The target is translation initiation factor IF-3 from Actinomycetes: MEVAPKAKPPVCKIMDYGKYRYEQDQKARAARRNQQQTVVKEQKFRPKIDDHDYETKKGNVVRFLEKGSKVKVTIMFRGREQSRPELGLNMLARLADDVADVGTVQSKPKQDGRNMTMVLGPIRKGKK

The starting binder is a nanobody, numbered sequentially along its chain: EVQLVESGGGLVQAGGSLRLSCVASGITKTRSFLAWYRQPPGNERDWVATIFRQDLVYADSVKGRFTVSRDNAKNTLYLQMNSLEPEDTATYYCWDTRNEIWGQGTLVTVSS

Structure prediction before any mutation:
Amino acid sequence: MEVAPKAKPPVCKIMDYGKYRYEQDQKARAARRNQQQTVVKEQKFRPKIDDHDYETKKGNVVRFLEKGSKVKVTIMFRGREQSRPELGLNMLARLADDVADVGTVQSKPKQDGRNMTMVLGPIRKGKK
Amino acid sequence: EVQLVESGGGLVQAGGSLRLSCVASGITKTRSFLAWYRQPPGNERDWVATIFRQDLVYADSVKGRFTVSRDNAKNTLYLQMNSLEPEDTATYYCWDTRNEIWGQGTLVTVSS
């Protein structure tokens, strides 16, 4: 739908038929070597979200980041909310601050029509 | 408790410049996100700009004319307004997104 400014494309691609993705799986892991493979999860929010739903979705974001995934955070505007970008910015700022221990902003919020998208990347703990 | 105090408003002629300050005081979490809003006479508050971490995001109506900056040592947010137009006349407010607290506002009047 909306296309975020890309640093890296998503890697989740079908690979299915008789060939066990052997090549796809090897490519995904080997190409990234010690570098985390770019797996992008998506978490959607409404600009006006109650605290309970917010905490649930934040929990998902935290879990994705802890597992090494990037998270595409999408604010979905409806109706006249599209002319109020600050509604999305406020929510994204809250989220970015709340998850700062496990993630960092890799792509700034950008609004494209009905969606505002930010990308969070994991903060890797040293493997050594 | 956080308190926000705006200052720097006043009367200025069209084409002029003005710098507003917002001082945050009181006990607060250090990662508050601050924004500028304005309320033209008889109208609702309009968003002007937000500091998002290290980044600045502006409303289209002020891009290129307004600049936000921050002095974290002084807990102060600034709004530099250039090329002012009469429609910029408004009471300008600082907003702390995290604590949902408004300042009391500072009036800017831009005359023709």

Every structure and outcome described here reflects a computed view of the interface, and none has been measured.

The first design, T97I in CDR3, is predicted to boost binding greatly. The starting nanobody cannot be placed on the target with confidence, whereas the new one adopts a pose in which Ile97 grazes the target's helical residues Asn90 and Ala93. Trading a hydroxyl for more hydrocarbon may suit this surface, although such light contacts hardly explain so large a gain. This design becomes the parent.

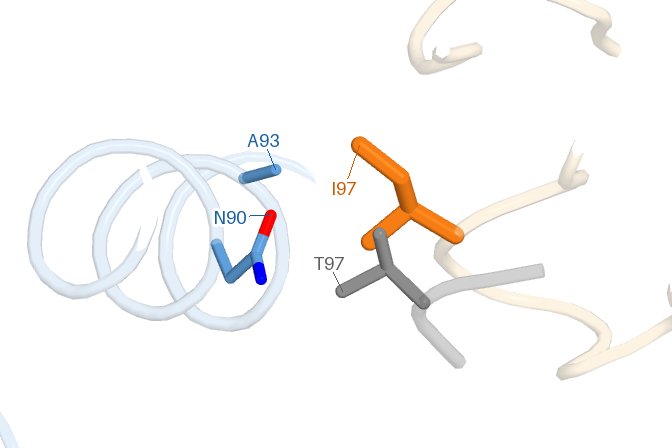
T97I is shown with the old side chain in gray, the new one in orange, and target residues Asn90 and Ala93 in blue. Only one of the repeated predictions is pictured each time, with dashes for its possible hydrogen bonds; some don't hold up in repeat predictions, and the text doesn't count them.

R53N, in CDR2, leaves predicted binding about where it was. The parent's Arg53 rests against the target's Val105, a strand residue that the shorter asparagine only brushes. Since loosening this contact costs so little, arginine probably gains little from its nonpolar neighbor. The parent stays as it is.

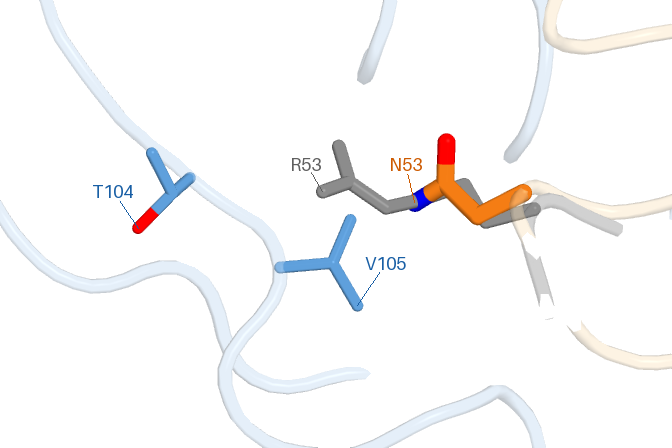
R53N appears beside Thr104 and Val105 of the target.

With F52Y, also in CDR2, binding is predicted to diminish sharply. The binder's Phe52 sits in a hydrophobic patch formed by the target's Leu92, Ala93, Val105, Pro109 and Met118. Tyrosine adds only a hydroxyl, yet the nanobody no longer has a reliable placement. The patch likely offers that group neither room nor a hydrogen-bonding partner, and phenylalanine is kept.

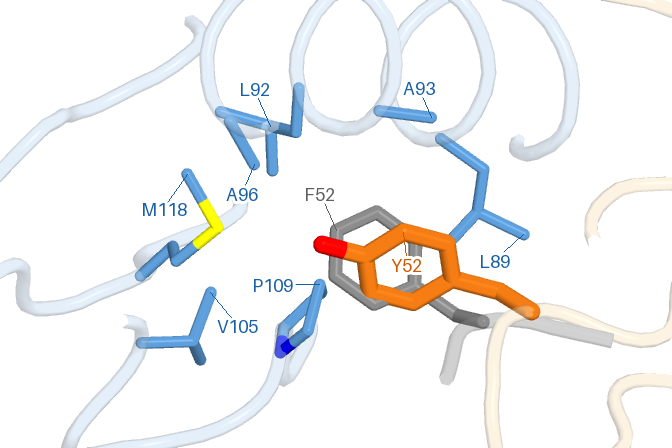
F52Y is drawn among target residues including Leu92, Ala93, Val105, Pro109 and Met118.

The CDR2 swap T50S is predicted to diminish binding greatly. Thr50 of the parent leans on the target's helical Leu89, while serine scarcely reaches it. Serine retains the hydroxyl of threonine but lacks its methyl group, which suggests that this small piece of nonpolar surface matters. The swap is dropped.

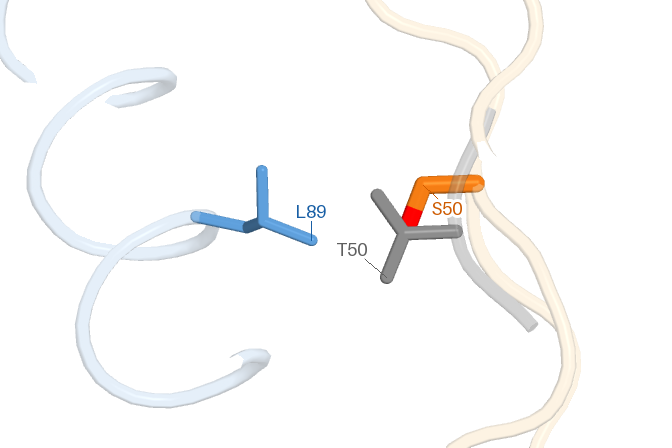
T50S is shown next to the target's Leu89.

D55N, in CDR2, diminishes predicted binding. The binder's Asp55 lies against Lys108 in a target loop and forms a salt bridge with it. Neutral asparagine keeps the contact without the charge pairing, and a separate bridge from the binder's Arg98 to the target's Asp98 also disappears. Either loss may contribute, as the amide seems to bring nothing in exchange. The parent is unchanged.

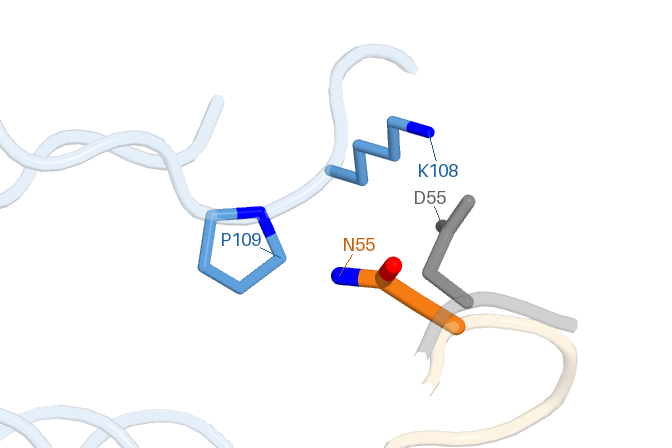
D55N is seen with target residues Lys108 and Pro109.

The design carrying R53L is predicted to boost binding. Like the arginine it replaces, Leu53 lies against the target's Val105, so the partner is the same and the chemistry differs. A branched hydrocarbon is a natural match for valine and plausibly covers it without the cost of holding a charge near a nonpolar surface. The parent now carries T97I+R53L.

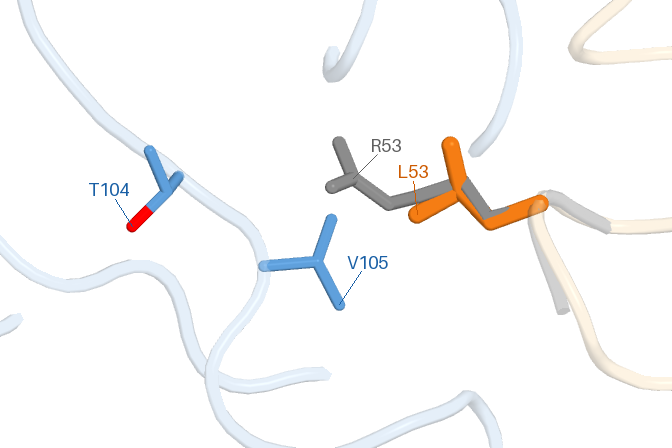
R53L is pictured alongside the target's Thr104 and Val105.

In CDR3, I97F is predicted to diminish binding severely. In the current parent, Ile97 sits against the target's Asn90. Phenylalanine engages both Asn90 and Ala93, but the binder's framework residue Trp47 parts from target Leu89, and its CDR3 residue Trp95 parts from target Asn90. The larger ring appears to win local contact at the expense of the surrounding fit, and isoleucine stays.

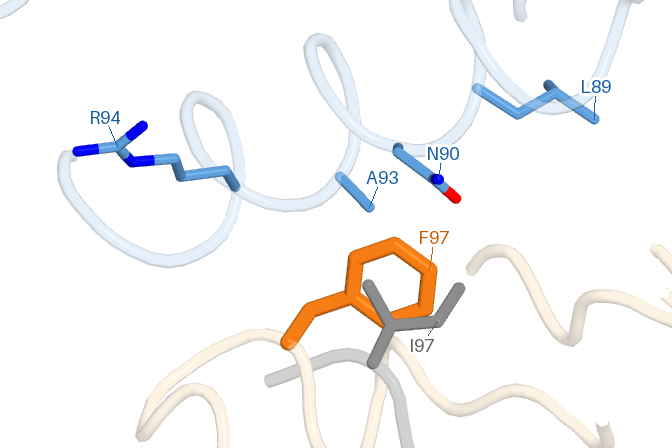
I97F is shown with Leu89, Asn90, Ala93 and Arg94 of the target.

Predicted binding diminishes steeply with T50A. The parent's threonine touches the target's Leu89, whereas alanine makes no lasting contact, and the salt bridge from binder Asp55 to target Lys108 is lost as well. Taken with the serine result, this suggests that position 50 needs the full branched side chain to reach Leu89 and steady CDR2. Thr50 is retained.

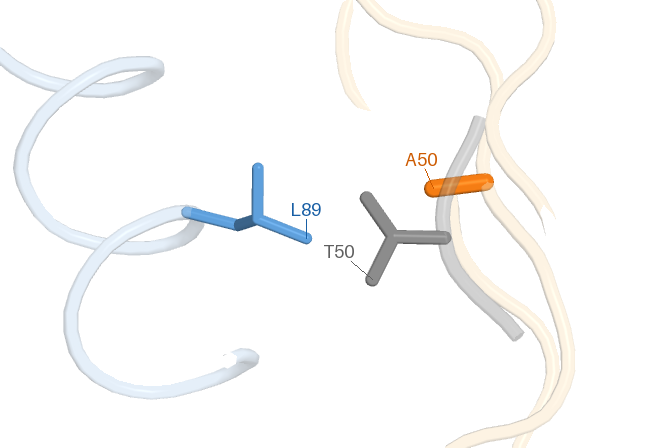
T50A is drawn with target residue Leu89.

F52Y, now made on the parent that contains Leu53, is predicted to diminish binding greatly. Here Phe52 nestles among the target's Leu92, Ala93, Pro109 and Met118, and tyrosine again leaves the complex without a dependable pose. A more hydrophobic neighbor evidently does not make the hydroxyl easier to accommodate, and the swap is set aside.

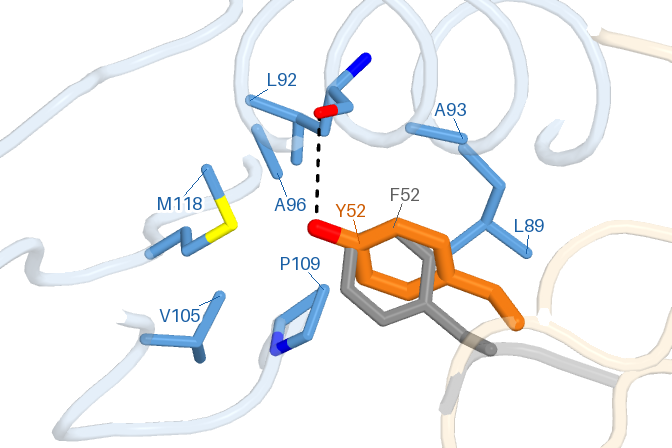
F52Y appears amid target residues including Leu92, Ala93, Pro109 and Met118.

F52V is predicted to diminish binding by a wide margin. The phenyl ring spans the target's Leu92, Ala93, Pro109 and Met118, but with valine no convincing placement of the nanobody emerges. Hydrophobicity alone therefore seems insufficient, since valine is probably too short to fill the space between helix, loop and strand. The parent keeps Phe52.

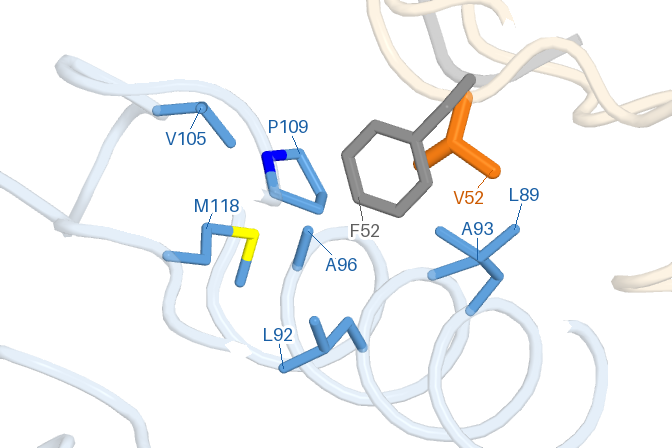
F52V is shown with the target patch around Leu92, Ala93, Pro109 and Met118.

For I97P, the prediction is greatly diminished binding. Proline preserves the contact that Ile97 makes with the target's Asn90 and adds one with Ala93, so the contacts do not account for the result. One possibility is that its ring, which restricts the backbone and removes an amide hydrogen, strains CDR3. The swap is not carried forward.

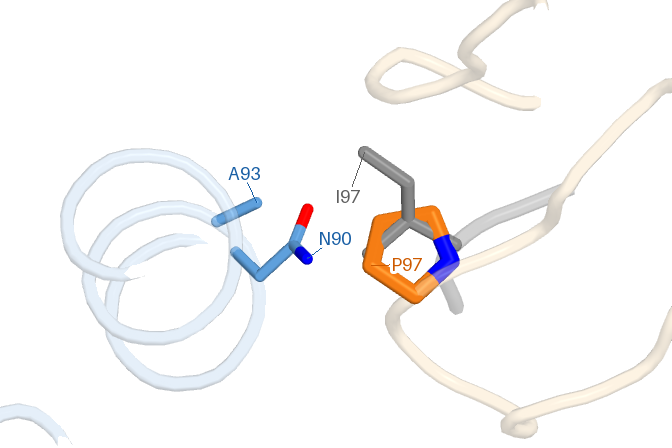
I97P is seen beside target residues Asn90 and Ala93.

F33I, in CDR1, is predicted to diminish binding markedly. Both side chains meet the target's Ala93 and Asp97, and the differences appear elsewhere: the binder's Trp47 loses target Pro85, and its Trp95 loses target Asn90. The flat ring may set how the nanobody lies along the helix in a way that branched isoleucine cannot. Phe33 remains.

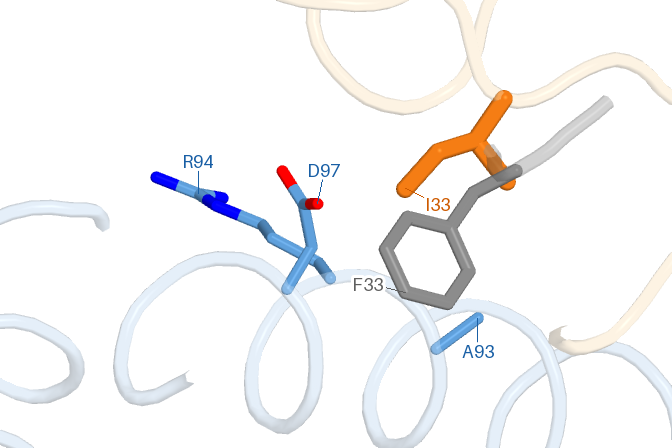
F33I is shown near the target's Ala93, Arg94 and Asp97, with the old binder superimposed on the new pose.

Binding is predicted to diminish with L53S. Leucine covers the target's Val105, while the small, polar serine finds no consistent partner. This agrees with the earlier swaps at the position, in which the side chain that fares best is both nonpolar and long enough to reach the valine. Leu53 stays in the parent.

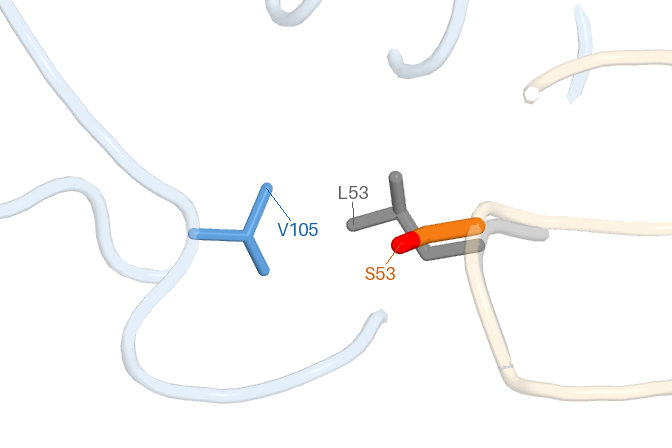
L53S is pictured with the target's Val105.

The CDR2 design V57E is predicted to diminish binding strongly. Val57 lies on the target's Leu89, whereas glutamate leaves it and only skims target Lys108 and Pro109. The interface rearranges: binder Tyr37 gains a hydrogen bond to target Glu86, and binder Ile97 gains contact with Leu89 and a backbone hydrogen bond to Asn90. Meanwhile, binder Trp47 separates from Glu86 and Leu89, and binder Asp55 loses its bridge to Lys108. The new interactions apparently cannot repay the disruption that a charge brings to the nonpolar cluster around Leu89, and valine is kept.

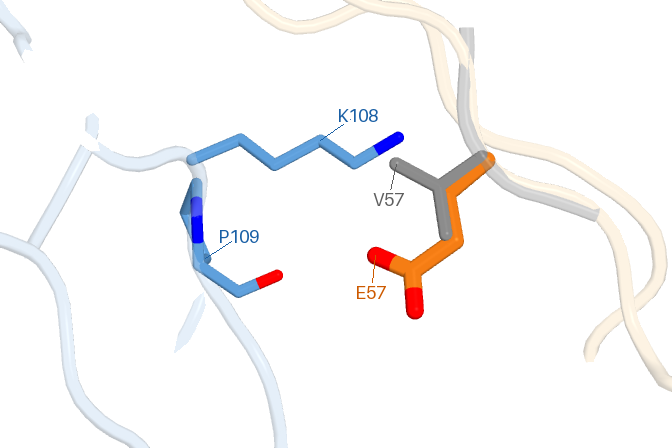
V57E is drawn near target residues Lys108 and Pro109, with the old binder overlaid on the new pose.

D55K is predicted to leave binding essentially unchanged. Reversing the charge removes the salt bridge to the target's Lys108, but Lys55 still lies along that residue and donates a hydrogen bond to the backbone of target Pro109. The binder's Leu53 and Gln54 also come against Lys108, while its Phe33 loses target Asp97 and its Trp47 loses target Leu89. Gains and losses seem to cancel, implying that the bridge is dispensable when other contacts replace it. The parent stands.

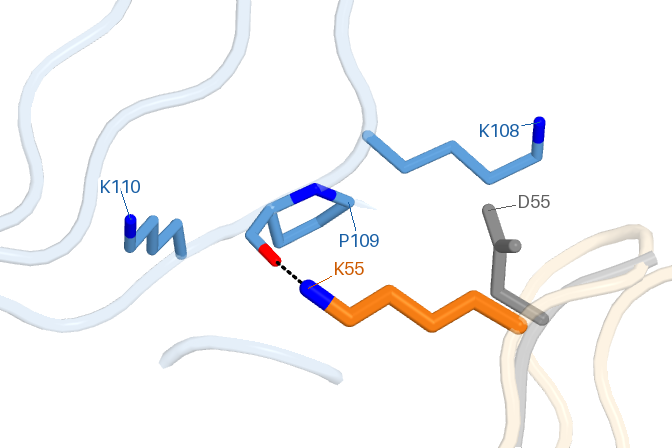
D55K appears with Lys108, Pro109 and Lys110 of the target.

F52M greatly diminishes predicted binding. Methionine reaches the same target residues as phenylalanine, namely Leu92, Ala93, Pro109 and Met118. However, binder Thr50 loses its hold on target Leu89, and binder Asp55 no longer pairs with target Lys108. A flexible chain may touch the same patch without bracing CDR2 as a rigid ring does. The swap is discarded.

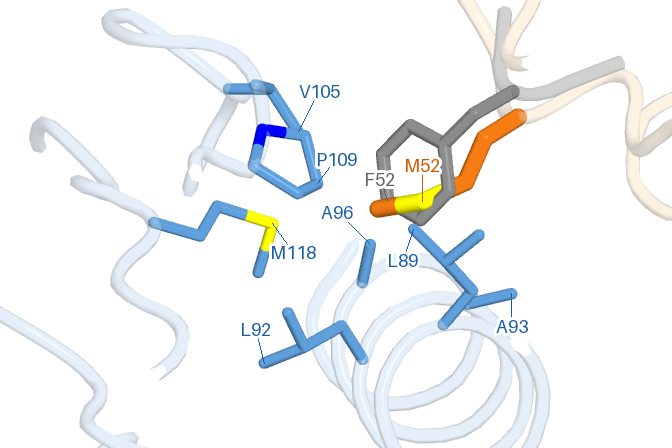
F52M is shown among target residues including Leu92, Ala93, Pro109 and Met118.

With D55W, the prediction is a boost in binding. Tryptophan gives up the salt bridge of aspartate but stays against the target's Lys108 and extends across Ser107 and Val105. In addition, the binder's Phe52 regains contact with Val105, and its Leu56 forms a backbone hydrogen bond to Lys108. The broad indole probably seats CDR2 more snugly along this strand and loop, outweighing the lost charge pair. The parent becomes T97I+R53L+D55W.

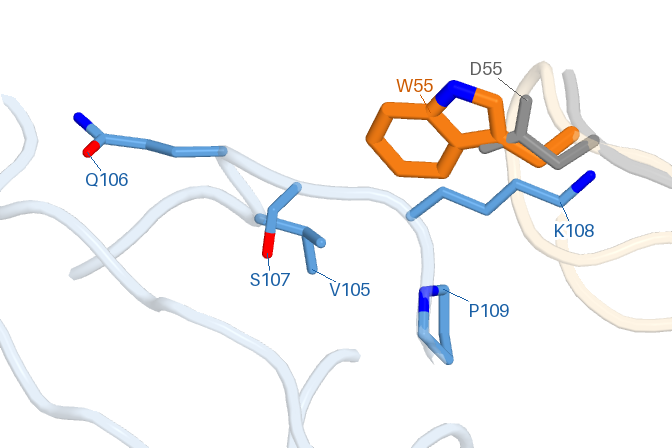
D55W is drawn along the target stretch from Val105 to Pro109.

L53P is predicted to diminish binding sharply. Proline loses the contact that leucine makes with the target's Val105 and finds no stable substitute. The binder's Phe52 also withdraws from Val105 and Met118, and its Trp95 from target Asn90. A new salt bridge between binder Arg31 and target Asp97 does not compensate. Proline likely distorts the loop next to Phe52, and the parent is retained.

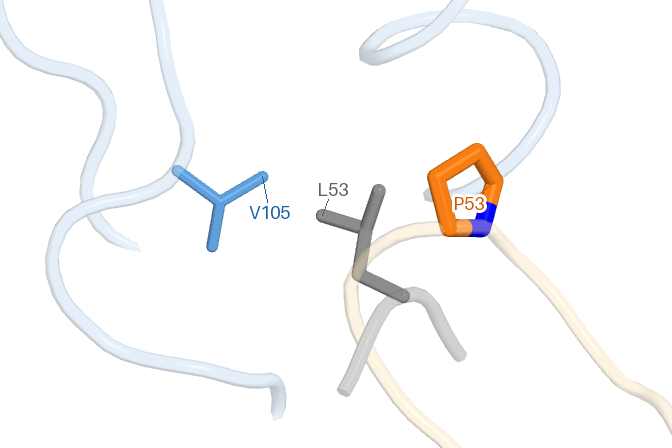
L53P is seen next to target residue Val105.

The best design overall is T97I+R53L+D55W, which has a confidently modelled interface and is predicted to bind far better than the starting nanobody. Its sequence is: EVQLVESGGGLVQAGGSLRLSCVASGITKTRSFLAWYRQPPGNERDWVATIFLQWLVYADSVKGRFTVSRDNAKNTLYLQMNSLEPEDTATYYCWDIRNEIWGQGTLVTVSS

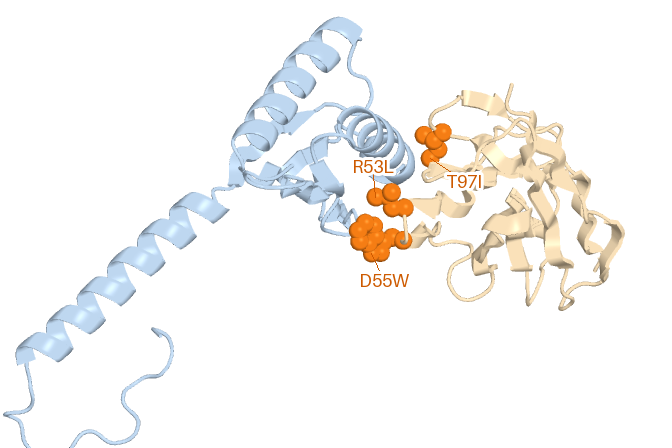
The whole final complex is shown with the target in pale blue, the binder in pale orange, and the side chains that differ from the start as orange spheres.

Against this target, the predictions favor a binder whose CDR2 fits closely over nonpolar surface. Position 52 calls for phenylalanine, set among the target's Leu92, Ala93, Val105, Pro109 and Met118. Beside it, leucine at 53 covers target Val105, tryptophan at 55 spreads over Val105, Ser107 and Lys108, and binder Leu56 adds a backbone hydrogen bond to Lys108. The target's Leu89 is best served by the compact, branched Thr50 and Val57 of the binder, together with framework Trp47, which also meets target Pro85 and Glu86.

Farther along the target helix, the predictions favor the aromatic Phe33 of the binder over Ala93, Ala96 and Asp97, and its Ile97 and Trp95 against Asn90. Binder Arg98 forms salt bridges with target Asp97 and Asp98 despite the like charge of nearby target Arg94. The roles of Trp47, Leu56, Trp95 and Arg98 rest on modelled contacts alone, since no swap tests them.

The predictions disfavor a hydroxylated, shorter or more flexible side chain at binder position 52, a smaller one at 50, a polar one at 53, glutamate at 57, isoleucine at 33, phenylalanine at 97, and proline at 53 or 97. They also disfavor giving up the salt bridge at 55 without new contacts in return. A swap that keeps its own partners can still loosen the interface elsewhere, so the favored side chains are those that fit locally while leaving the other contacts seated.